A helical minibinder against a Trueperaceae N-acetyltransferase

A methionine projecting from a strand, within reach of two binder helices at once, marked this site on an N-acetyltransferase from a Trueperaceae bacterium. The site also held aliphatic side chains, a pair of histidines and several charged residues. All structures and binding outcomes here were predicted by a computer model, and none was measured.

Target sequence: MSRASSSSEPEVKHNPAQQRFEIVLEEGTAVLVYMKVGDTLIFHHTEVPEALEGKGLASLLAKTGLDFVRENHITAGALCPFVKGYVEKHPEYQDLIKLRH

Starting binder, 81 residues: MKMEEIIKEYKKKLEALGFDPEEFEEFVEFVKEAAEEAGDDDDDDDDDELIQMILAALKQLIQYIKRRRRKRLKKLLLKRR

Structure prediction before any mutation:
């Protein structure tokens, strides 16, 4: 049986029932977890297994989550340290963040 | 009053589960602002609606942290025998 992958880039899955964005790979699963309150997604936990570090997975998760917020015309709370830093480096998302102080 | 007691109680519970108290304060601020904007009529409603949204958010957060903690404990080498 041949398993051919047409893309080397990992796919981010949005799991709304579990309130998280996830990348599932053989070496482990990277997640960005949020809580939806009203029309805001509060990103409160980012986790990338050590084996998957250095591959840009946390950045891909943050980008996907923030793009989802923008596409759905809602807002975000950047609570976890990674998303806070991502937004600081990517000012195009700062208008999505409820607390700009 | 009742809201402040709820927030204080959950702060202690989450600190005991390893949640950073500074992140807790930020979480509460995000929830308060989101709840007020979702209502559209902030300050017009009594405190019940805001309290209910904050309580629901705190309950969800604590349940998530408890599940993660139980999963971690199962993975850790808890050498009972």
């Amino acid at each position: 049986m041949s398993r051919a992958s047409s893309s080397s880039e990992p796919e981010v899955k949005h799991n709304p029932a579990q309130q998280r964005f996830e990348i599932v790979l053989e070496e482990g699963t990277a997640v960005l977890v949020y809580m939806k309150v009203g029309d805001t997604l509060i990103f409160h936990h980012t986790e990338v297994p050590e084996a998957l570090e250095g591959k840009g997975l946390a950045s891909l998760l943050a980008k996907t989550g923030l793009d989802f917020v923008r596409e759905n015309h809602i807002t975000a709370g950047a609570l976890c340290p990674f998303v806070k830093g991502y937004v600081e480096k990517h000012p195009e998302y700062q208008d999505l963040i409820k607390l700009r102080h | 009053m009742k809201m402040e007691e709820i927030i204080k109680e959950y702060k202690k519970k989450l600190e005991a589960l390893g949640f950073d108290p500074e992140e807790f304060e930020e979480f509460v601020e995000f929830v308060k602002e989101a709840a007020e904007e979702a209502g559209d009529d902030d300050d017009d409603d009594d405190d019940d609606e805001l309290i209910q949204m904050i309580l629901a958010a705190l309950k969800q957060l604590i349940q998530y942290i408890k599940r993660r903690r139980r999963k971690r404990l199962k993975k850790l080498l808890l050498k009972r025998r």

Binder helix 2 lay across the target's nonpolar Met35, Val37, Ile42 and Leu79, with salt bridges to target Lys84 and Lys98. Helix 3 shared Met35 and reached target Gln19, Val33, His44, His45 and Glu47. Each variant carried binder mutations made on the incumbent, the best design up to that point.

Variant 1 combined A34E, A57V and Q60Y. Ala34 had rested on target Val37, Ala57 had grazed target Met35 and Val37, and Gln60 had lain against Met35 while hydrogen-bonding to target Gln19. The set was predicted to be severely damaging, and no reliable pose emerged. Crowding at either alanine or loss of the glutamine's bond could have been responsible.

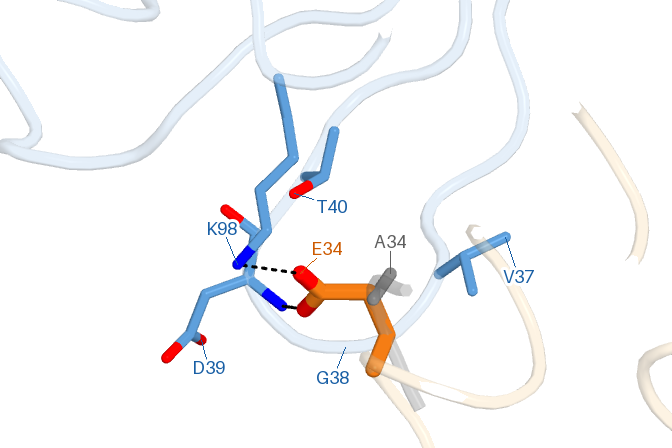
A34E near target Val37, Thr40 and Lys98, with the old side chain gray, the new one orange and the target's residues blue. Throughout, dashed lines are the polar contacts of just the one model drawn; the text follows the consensus of the predictions, so the two can differ.

Variant 2 made E49L, A57L and Y64F in helix 3. Glu49 had no lasting target contact, Ala57 sat at the edge of target Met35 and Val37, and Tyr64 covered target Val33, His44 and His45. The modelled interaction got far weaker. The binder could not be placed with confidence, leaving no contacts to single out a cause.

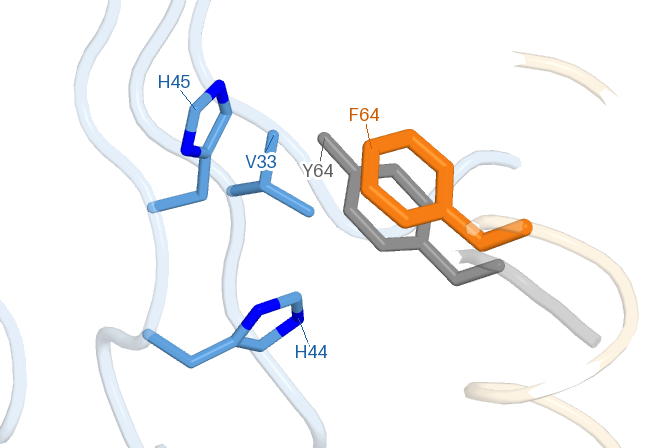
Y64F laid onto the earlier pose, beside target Val33, His44 and His45.

Variant 3 carried A57L alone, enlarging the side chain that had only brushed target Met35 and Val37. This was predicted to be highly damaging, again without a dependable pose. The alanine's light contact probably reflected a tight gap, with too little room for leucine. That could have been enough to explain variant 2.

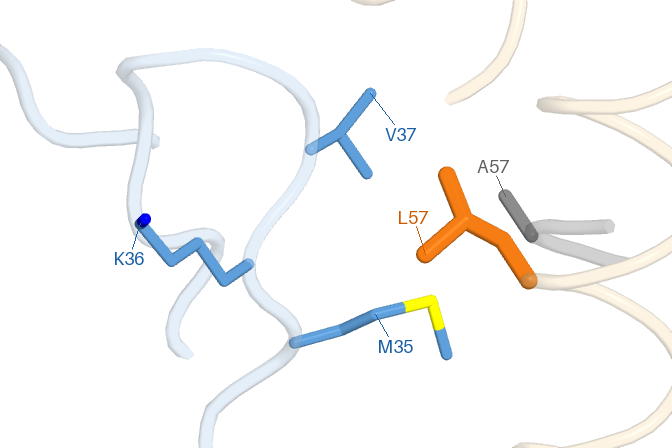
A57L laid onto the earlier pose, next to target Met35, Lys36 and Val37.

Variant 4 brought together F27S, E37Y and Q60A. Phe27 had nestled among target Met35, Ile42 and Leu79, Glu37 had paired with target Lys98, and Gln60 had bonded to target Gln19. A much weaker modelled interaction followed, with no trustworthy placement. The mutations removed a large hydrophobic surface, a complementary charge and a hydrogen-bonding amide, any of which might have mattered.

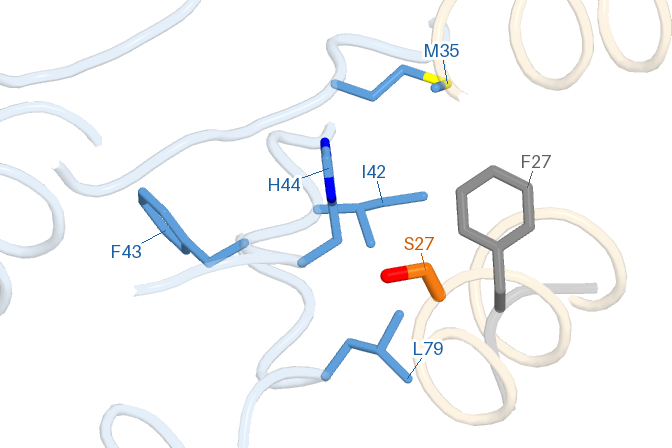
F27S laid onto the earlier pose, among target Met35, Ile42 and Leu79.

Variant 5 introduced F30G, V31R and L61M. Phe30 had spread over target Ile42, Gly77, Ala78, Leu79, Lys98 and Leu99, while Val31 met target Val37 and Leu61 met target Met35. The combination was predicted to be very damaging, and its pose was uncertain. Glycine plausibly emptied a hydrophobic patch and loosened the helix, while arginine may have put a charge against nonpolar surface.

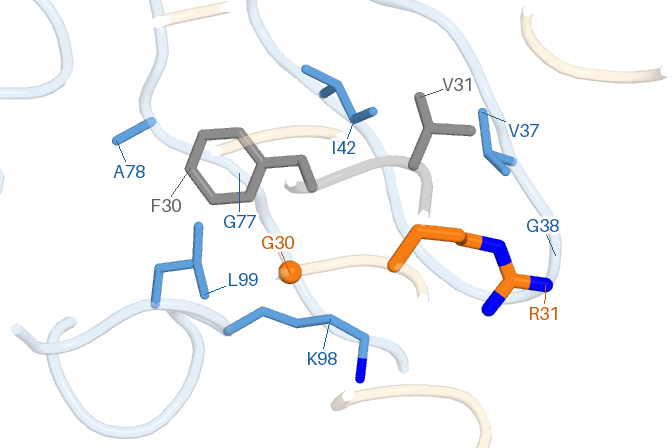
F30G and V31R laid onto the earlier pose, with target Val37, Ile42, Gly77 and Leu99.

Variant 6 changed helix 2 with E23L, E26L and F27I. All three original residues had touched target Leu79, Glu23 only faintly. Glu26 also formed the salt bridge to target Lys84, and Phe27 reached target Met35 and Ile42. The modelled interaction weakened sharply and yielded no convincing pose. The added leucines apparently could not make up for losing the charge pair, the ring or both.

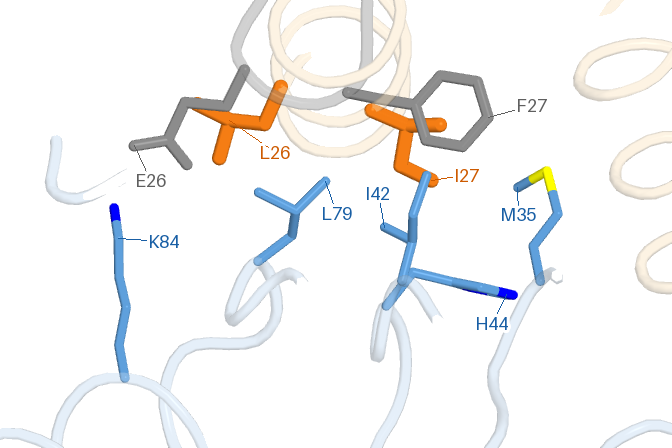
F27I and E26L beside target Met35, Ile42, Leu79 and Lys84.

Variant 7 made the single mutation F30I, replacing the ring that had stretched from target Ile42 and Gly77 to Lys98 and Leu99. It was predicted to be advantageous and became the incumbent. Ile30 kept target Ile42, Gly77 and Leu99 but gave up Ala78, Leu79 and Lys98. A compact hydrophobic side chain may have seated the helix more comfortably, even though it touched less of the target.

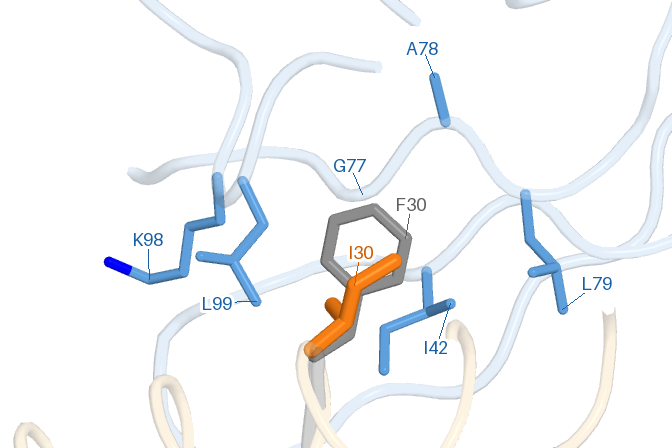
F30I among target Ile42, Gly77, Ala78, Leu79, Lys98 and Leu99.

Variant 8 added A38R, where binder Ala38 had just reached the target's loop residue Gly38. The mutation was predicted to be tolerated, with no clear gain, and was not kept. Arg38 lay more fully against Gly38 but formed no salt bridge, so the extra contact was probably worth little.

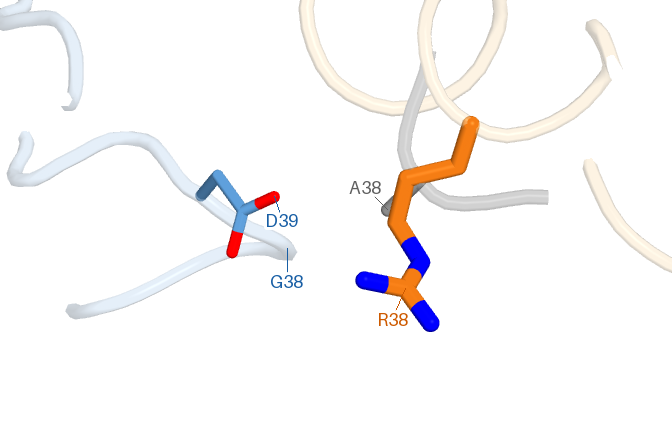
A38R beside target Gly38 and Asp39.

Variant 9 combined A57L, Y64F and R68M. Ala57 had skimmed target Met35 and Val37, Tyr64 had covered target Val33 and the histidine pair, and Arg68 had hydrogen-bonded to target His45. The modelled interaction got weaker. Leu57 now pressed on Met35 and Val37, while binder Gln60 came off Met35. Phe64 kept the tyrosine's partners, and Met68 touched His45 without the bond. Leucine may have displaced helix 3, though its share of the loss was not isolated.

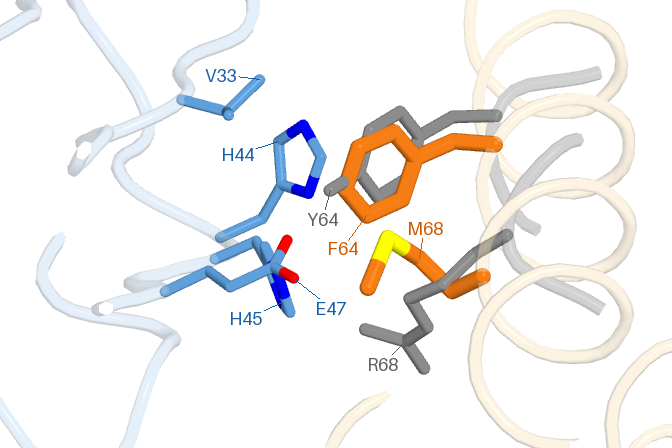
Y64F and R68M with target Val33, His44, His45 and Glu47.

Variant 10 carried E29D, E33H and A38P. Glu29 had grazed target Leu99, Glu33 had leaned on target Lys98 and Leu99, and Ala38 had bordered target Gly38. Together they were predicted to be damaging. Asp29 and His33 kept similar contacts, and Pro38 brushed Lys98. Binder Met53 gained target Val37, but binder Ala34 lost it, and binder Glu37 lost its salt bridge to Lys98. Proline, which lacks a backbone amide hydrogen, may have distorted this part of helix 2.

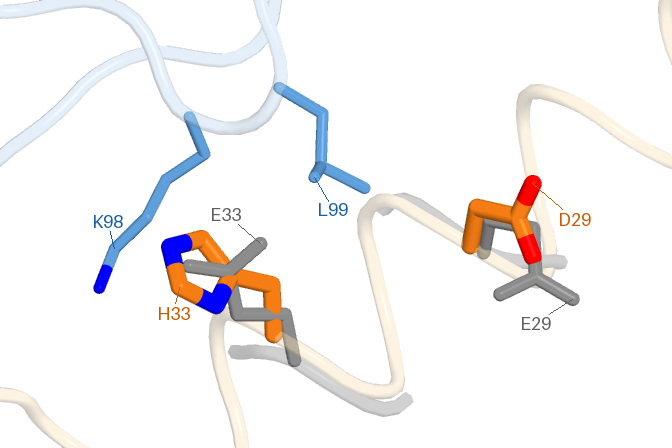
E33H and E29D next to target Lys98 and Leu99.

Variant 11 made E23M, D46V and Y64F. In the incumbent, Glu23 lay against target Leu79, Asp46 had no regular target partner, and Tyr64 sat on target Val33, His44 and His45. The modelled interaction got stronger, and all three mutations were carried forward alongside F30I. Met23 and Phe64 kept the same partners, and Val46 stayed off the interface. Methionine plausibly suited the nonpolar Leu79 better than glutamate had, and the tyrosine hydroxyl seemed dispensable, but no one mutation could be credited.

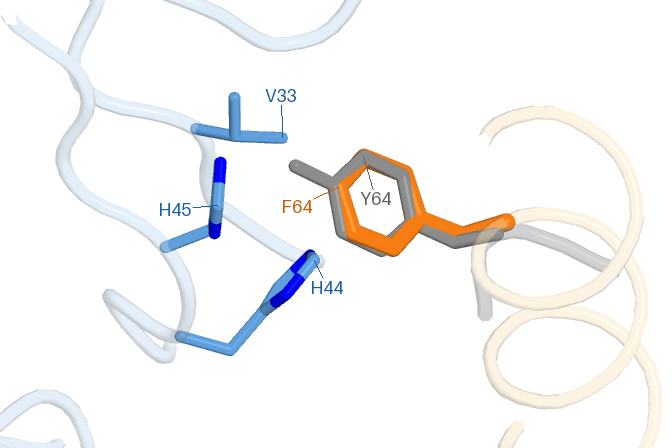
Y64F against target Val33, His44 and His45.

Variant 12 applied A57L to this new incumbent, in which Ala57 still made only glancing contact with target Met35 and Val37. The mutation was predicted to be severely damaging, and the binder had no well-defined position. The same result on two backgrounds strengthened the inference that this spot lacked room for leucine.

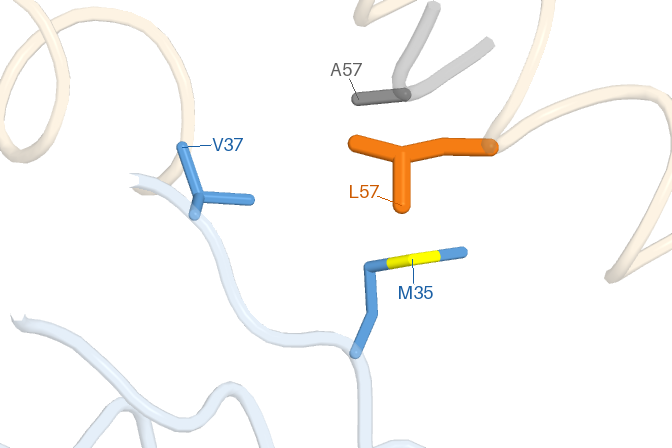
A57L beside target Met35 and Val37.

Variant 13 introduced L61Y, K66R and R68M. Leu61 had lightly touched target Met35 and His44, Lys66 had no persistent contact, and Arg68 had both a hydrogen bond to target His45 and a salt bridge to target Glu47. The modelled interaction became much weaker. Tyr61 lay against target Met35, His44 and Leu79, Arg66 remained unengaged, and Met68 kept only its packing against His45. Either the tyrosine's bulk or the lost polar bonds could have contributed.

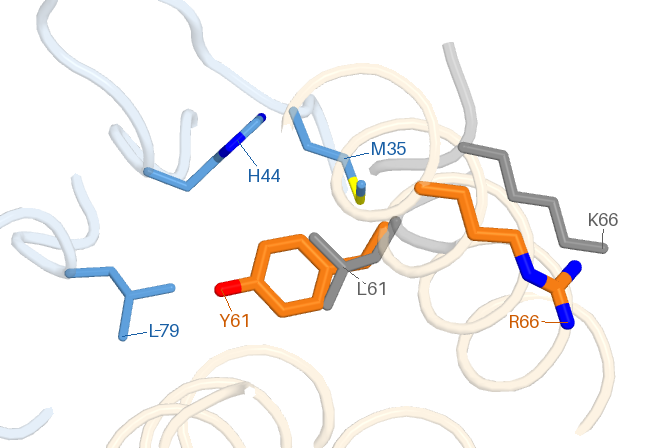
L61Y and K66R, shown with target Met35, His44 and Leu79.

Variant 14 combined E15V, A57L and L61Y. Glu15, in helix 1, had been outside the interface, while Ala57 and Leu61 had each grazed target Met35. The set was predicted to be damaging. Leu57 settled on target Met35 and His44, and neither Val15 nor Tyr61 held a target contact. Binder Met53 and Ala56 moved onto Met35, Gln60 switched its hydrogen bond from target Gln19 to His44, and Ala34 left target Thr40. This suggested that helix 3 had slid to accommodate the larger side chains.

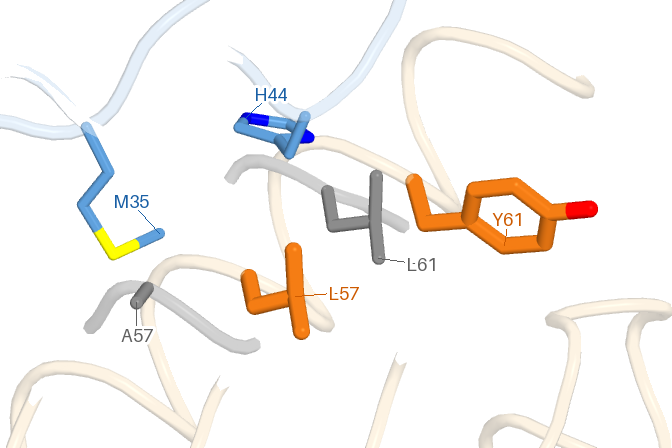
A57L and L61Y with target Met35 and His44, the old binder laid onto the new pose.

Variant 15 isolated L61Y, at the leucine on the fringe of target Met35 and His44. By itself it made the modelled interaction far weaker. Tyr61 rested on His44, and binder Gln60 lost its hydrogen bond to target Gln19. The larger, more polar ring probably pushed its neighbour out of position, at a cost the new packing did not repay.

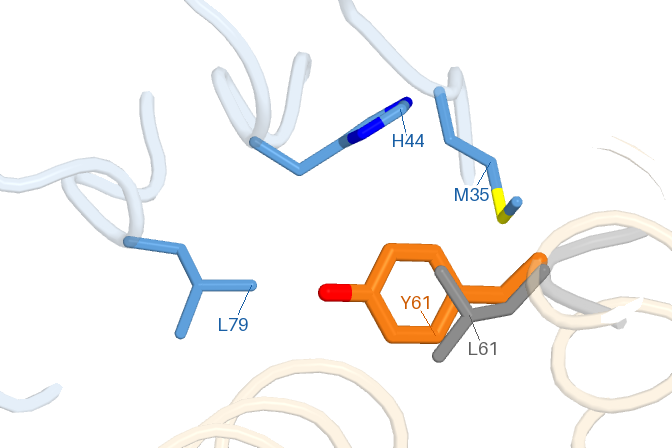
L61Y near target Met35, His44 and Leu79.

Variant 16 made E33L, A35V and R68M. Glu33 had lain along target Lys98, Ala35 had brushed target Val37, and Arg68 had bonded to target His45 and Glu47. The combination was predicted to be tolerated, and the incumbent stayed. Leu33 touched target Lys98 and Leu99, Val35 remained marginal, and Met68 met His45 without polar bonds. Binder Ile30 gained Lys98, while Ala34 lost target Thr40. Either the arginine's bonds mattered little or new packing on helix 2 offset their loss.

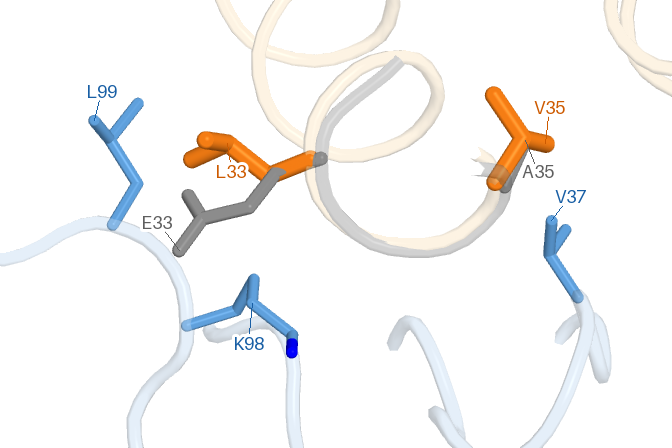
E33L and A35V beside target Val37, Lys98 and Leu99.

Variant 17 carried K74A, at a helix 3 lysine with no sustained target contact. The modelled interaction was essentially unchanged, and the mutation was not retained. Ala74 also stood clear of the target, which likely explained the lack of effect.

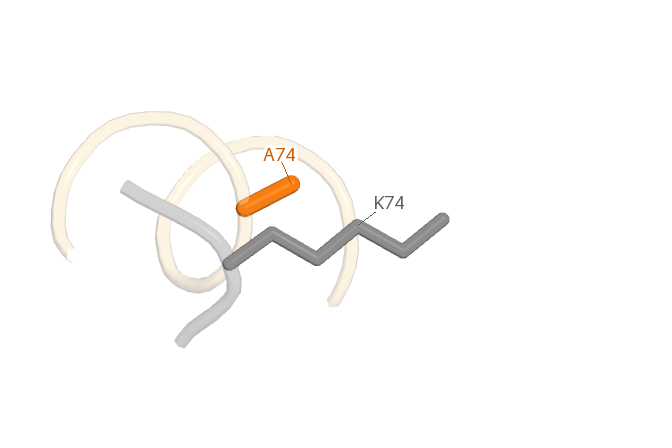
K74A, with no target residue near enough to be drawn.

Variant 18 brought together F27L, M53D and L61Y. Phe27 had spanned target Met35 and Leu79, Met53 had rested on target Val37, and Leu61 had skirted target Met35 and His44. These mutations were predicted to be highly damaging. Leu27 kept the ring's partners and added target Ile42, whereas Asp53 only grazed target Val37 and Gly38. Tyr61 pressed on Met35 and His44, and binder Ala57 closed onto Met35 as Gln60 left it. L61Y could have accounted for the loss, though a carboxylate beside Val37 may have added to it.

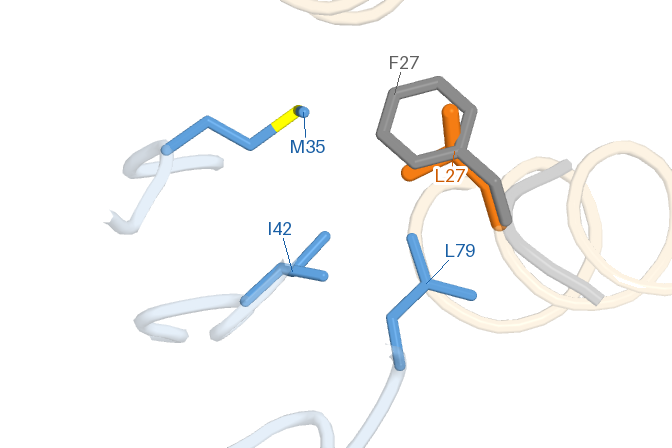
F27L among target Met35, Ile42 and Leu79.

Variant 19 altered one face of helix 3 with L61H, F64M and R68K. Leu61 had bordered target Met35 and His44, Phe64 had covered target Val33 and both histidines, and Arg68 had engaged target His45 and Glu47. The modelled interaction weakened greatly. His61 hydrogen-bonded to the His44 backbone and touched His45, Met64 shifted to His45 and Glu47, and Lys68 found no stable partner. Binder Phe27, Val31 and Met53 gained target His44, Ile42 and Met35, respectively, but Gln60 lost both Gln19 and Met35. The binder seemed to have shifted into a poorer fit, with no single mutation shown to be the cause.

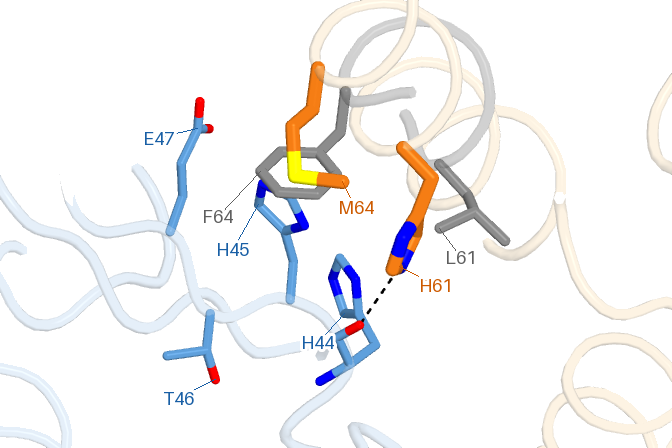
F64M and L61H with target His44, His45 and Glu47, the old binder laid onto the new pose.

The best design overall was variant 11, which differed from the start by E23M, F30I, D46V and Y64F. Its modelled interaction was far stronger than the starting binder's, and its interface was predicted with confidence.

Final sequence: MKMEEIIKEYKKKLEALGFDPEMFEEFVEIVKEAAEEAGDDDDDDVDDELIQMILAALKQLIQFIKRRRRKRLKKLLLKRR

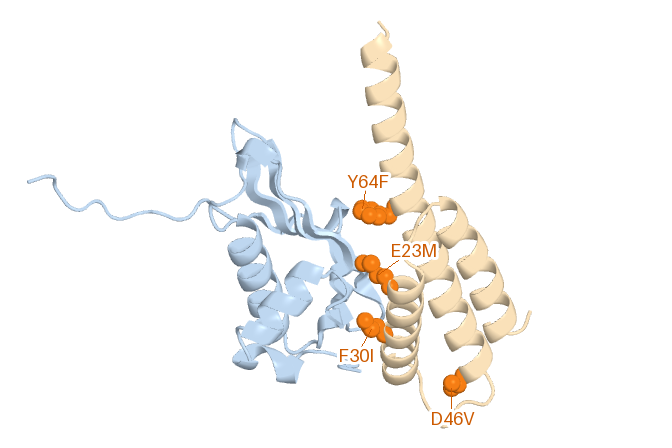
The final complex, with the target pale blue, the binder pale orange and the side chains that differ from the start as orange spheres.

On binder helix 2, the predictions favored a hydrophobic face: Met23 and Phe27 on target Leu79, Phe27 also on Met35, Ile30 on Ile42 and Gly77, and Val31 and a small Ala34 on Val37. The best-supported gain was isoleucine over phenylalanine at position 30. Binder Glu26 and Glu37 flanked this face and paired with target Lys84 and Lys98, although neither was tested alone.

On helix 3, they favored a nonpolar Met53 against target Val37, a small Ala57, Gln60 bonded to target Gln19, leucine at 61, and an aromatic ring at 64 over target Val33 and the histidines. Binder Arg68 complemented target His45 and Glu47, but methionine was tolerated there in one combination. The clearest things to avoid were leucine at 57 and tyrosine at 61. Glycine or proline in helix 2 and new charges facing target Val37 appeared only in disfavored combinations, so the case against them was less direct. Around target Met35, the predictions favored leaving the light contacts at 57 and 61 as they were, since added bulk there repeatedly came with a weaker modelled interaction.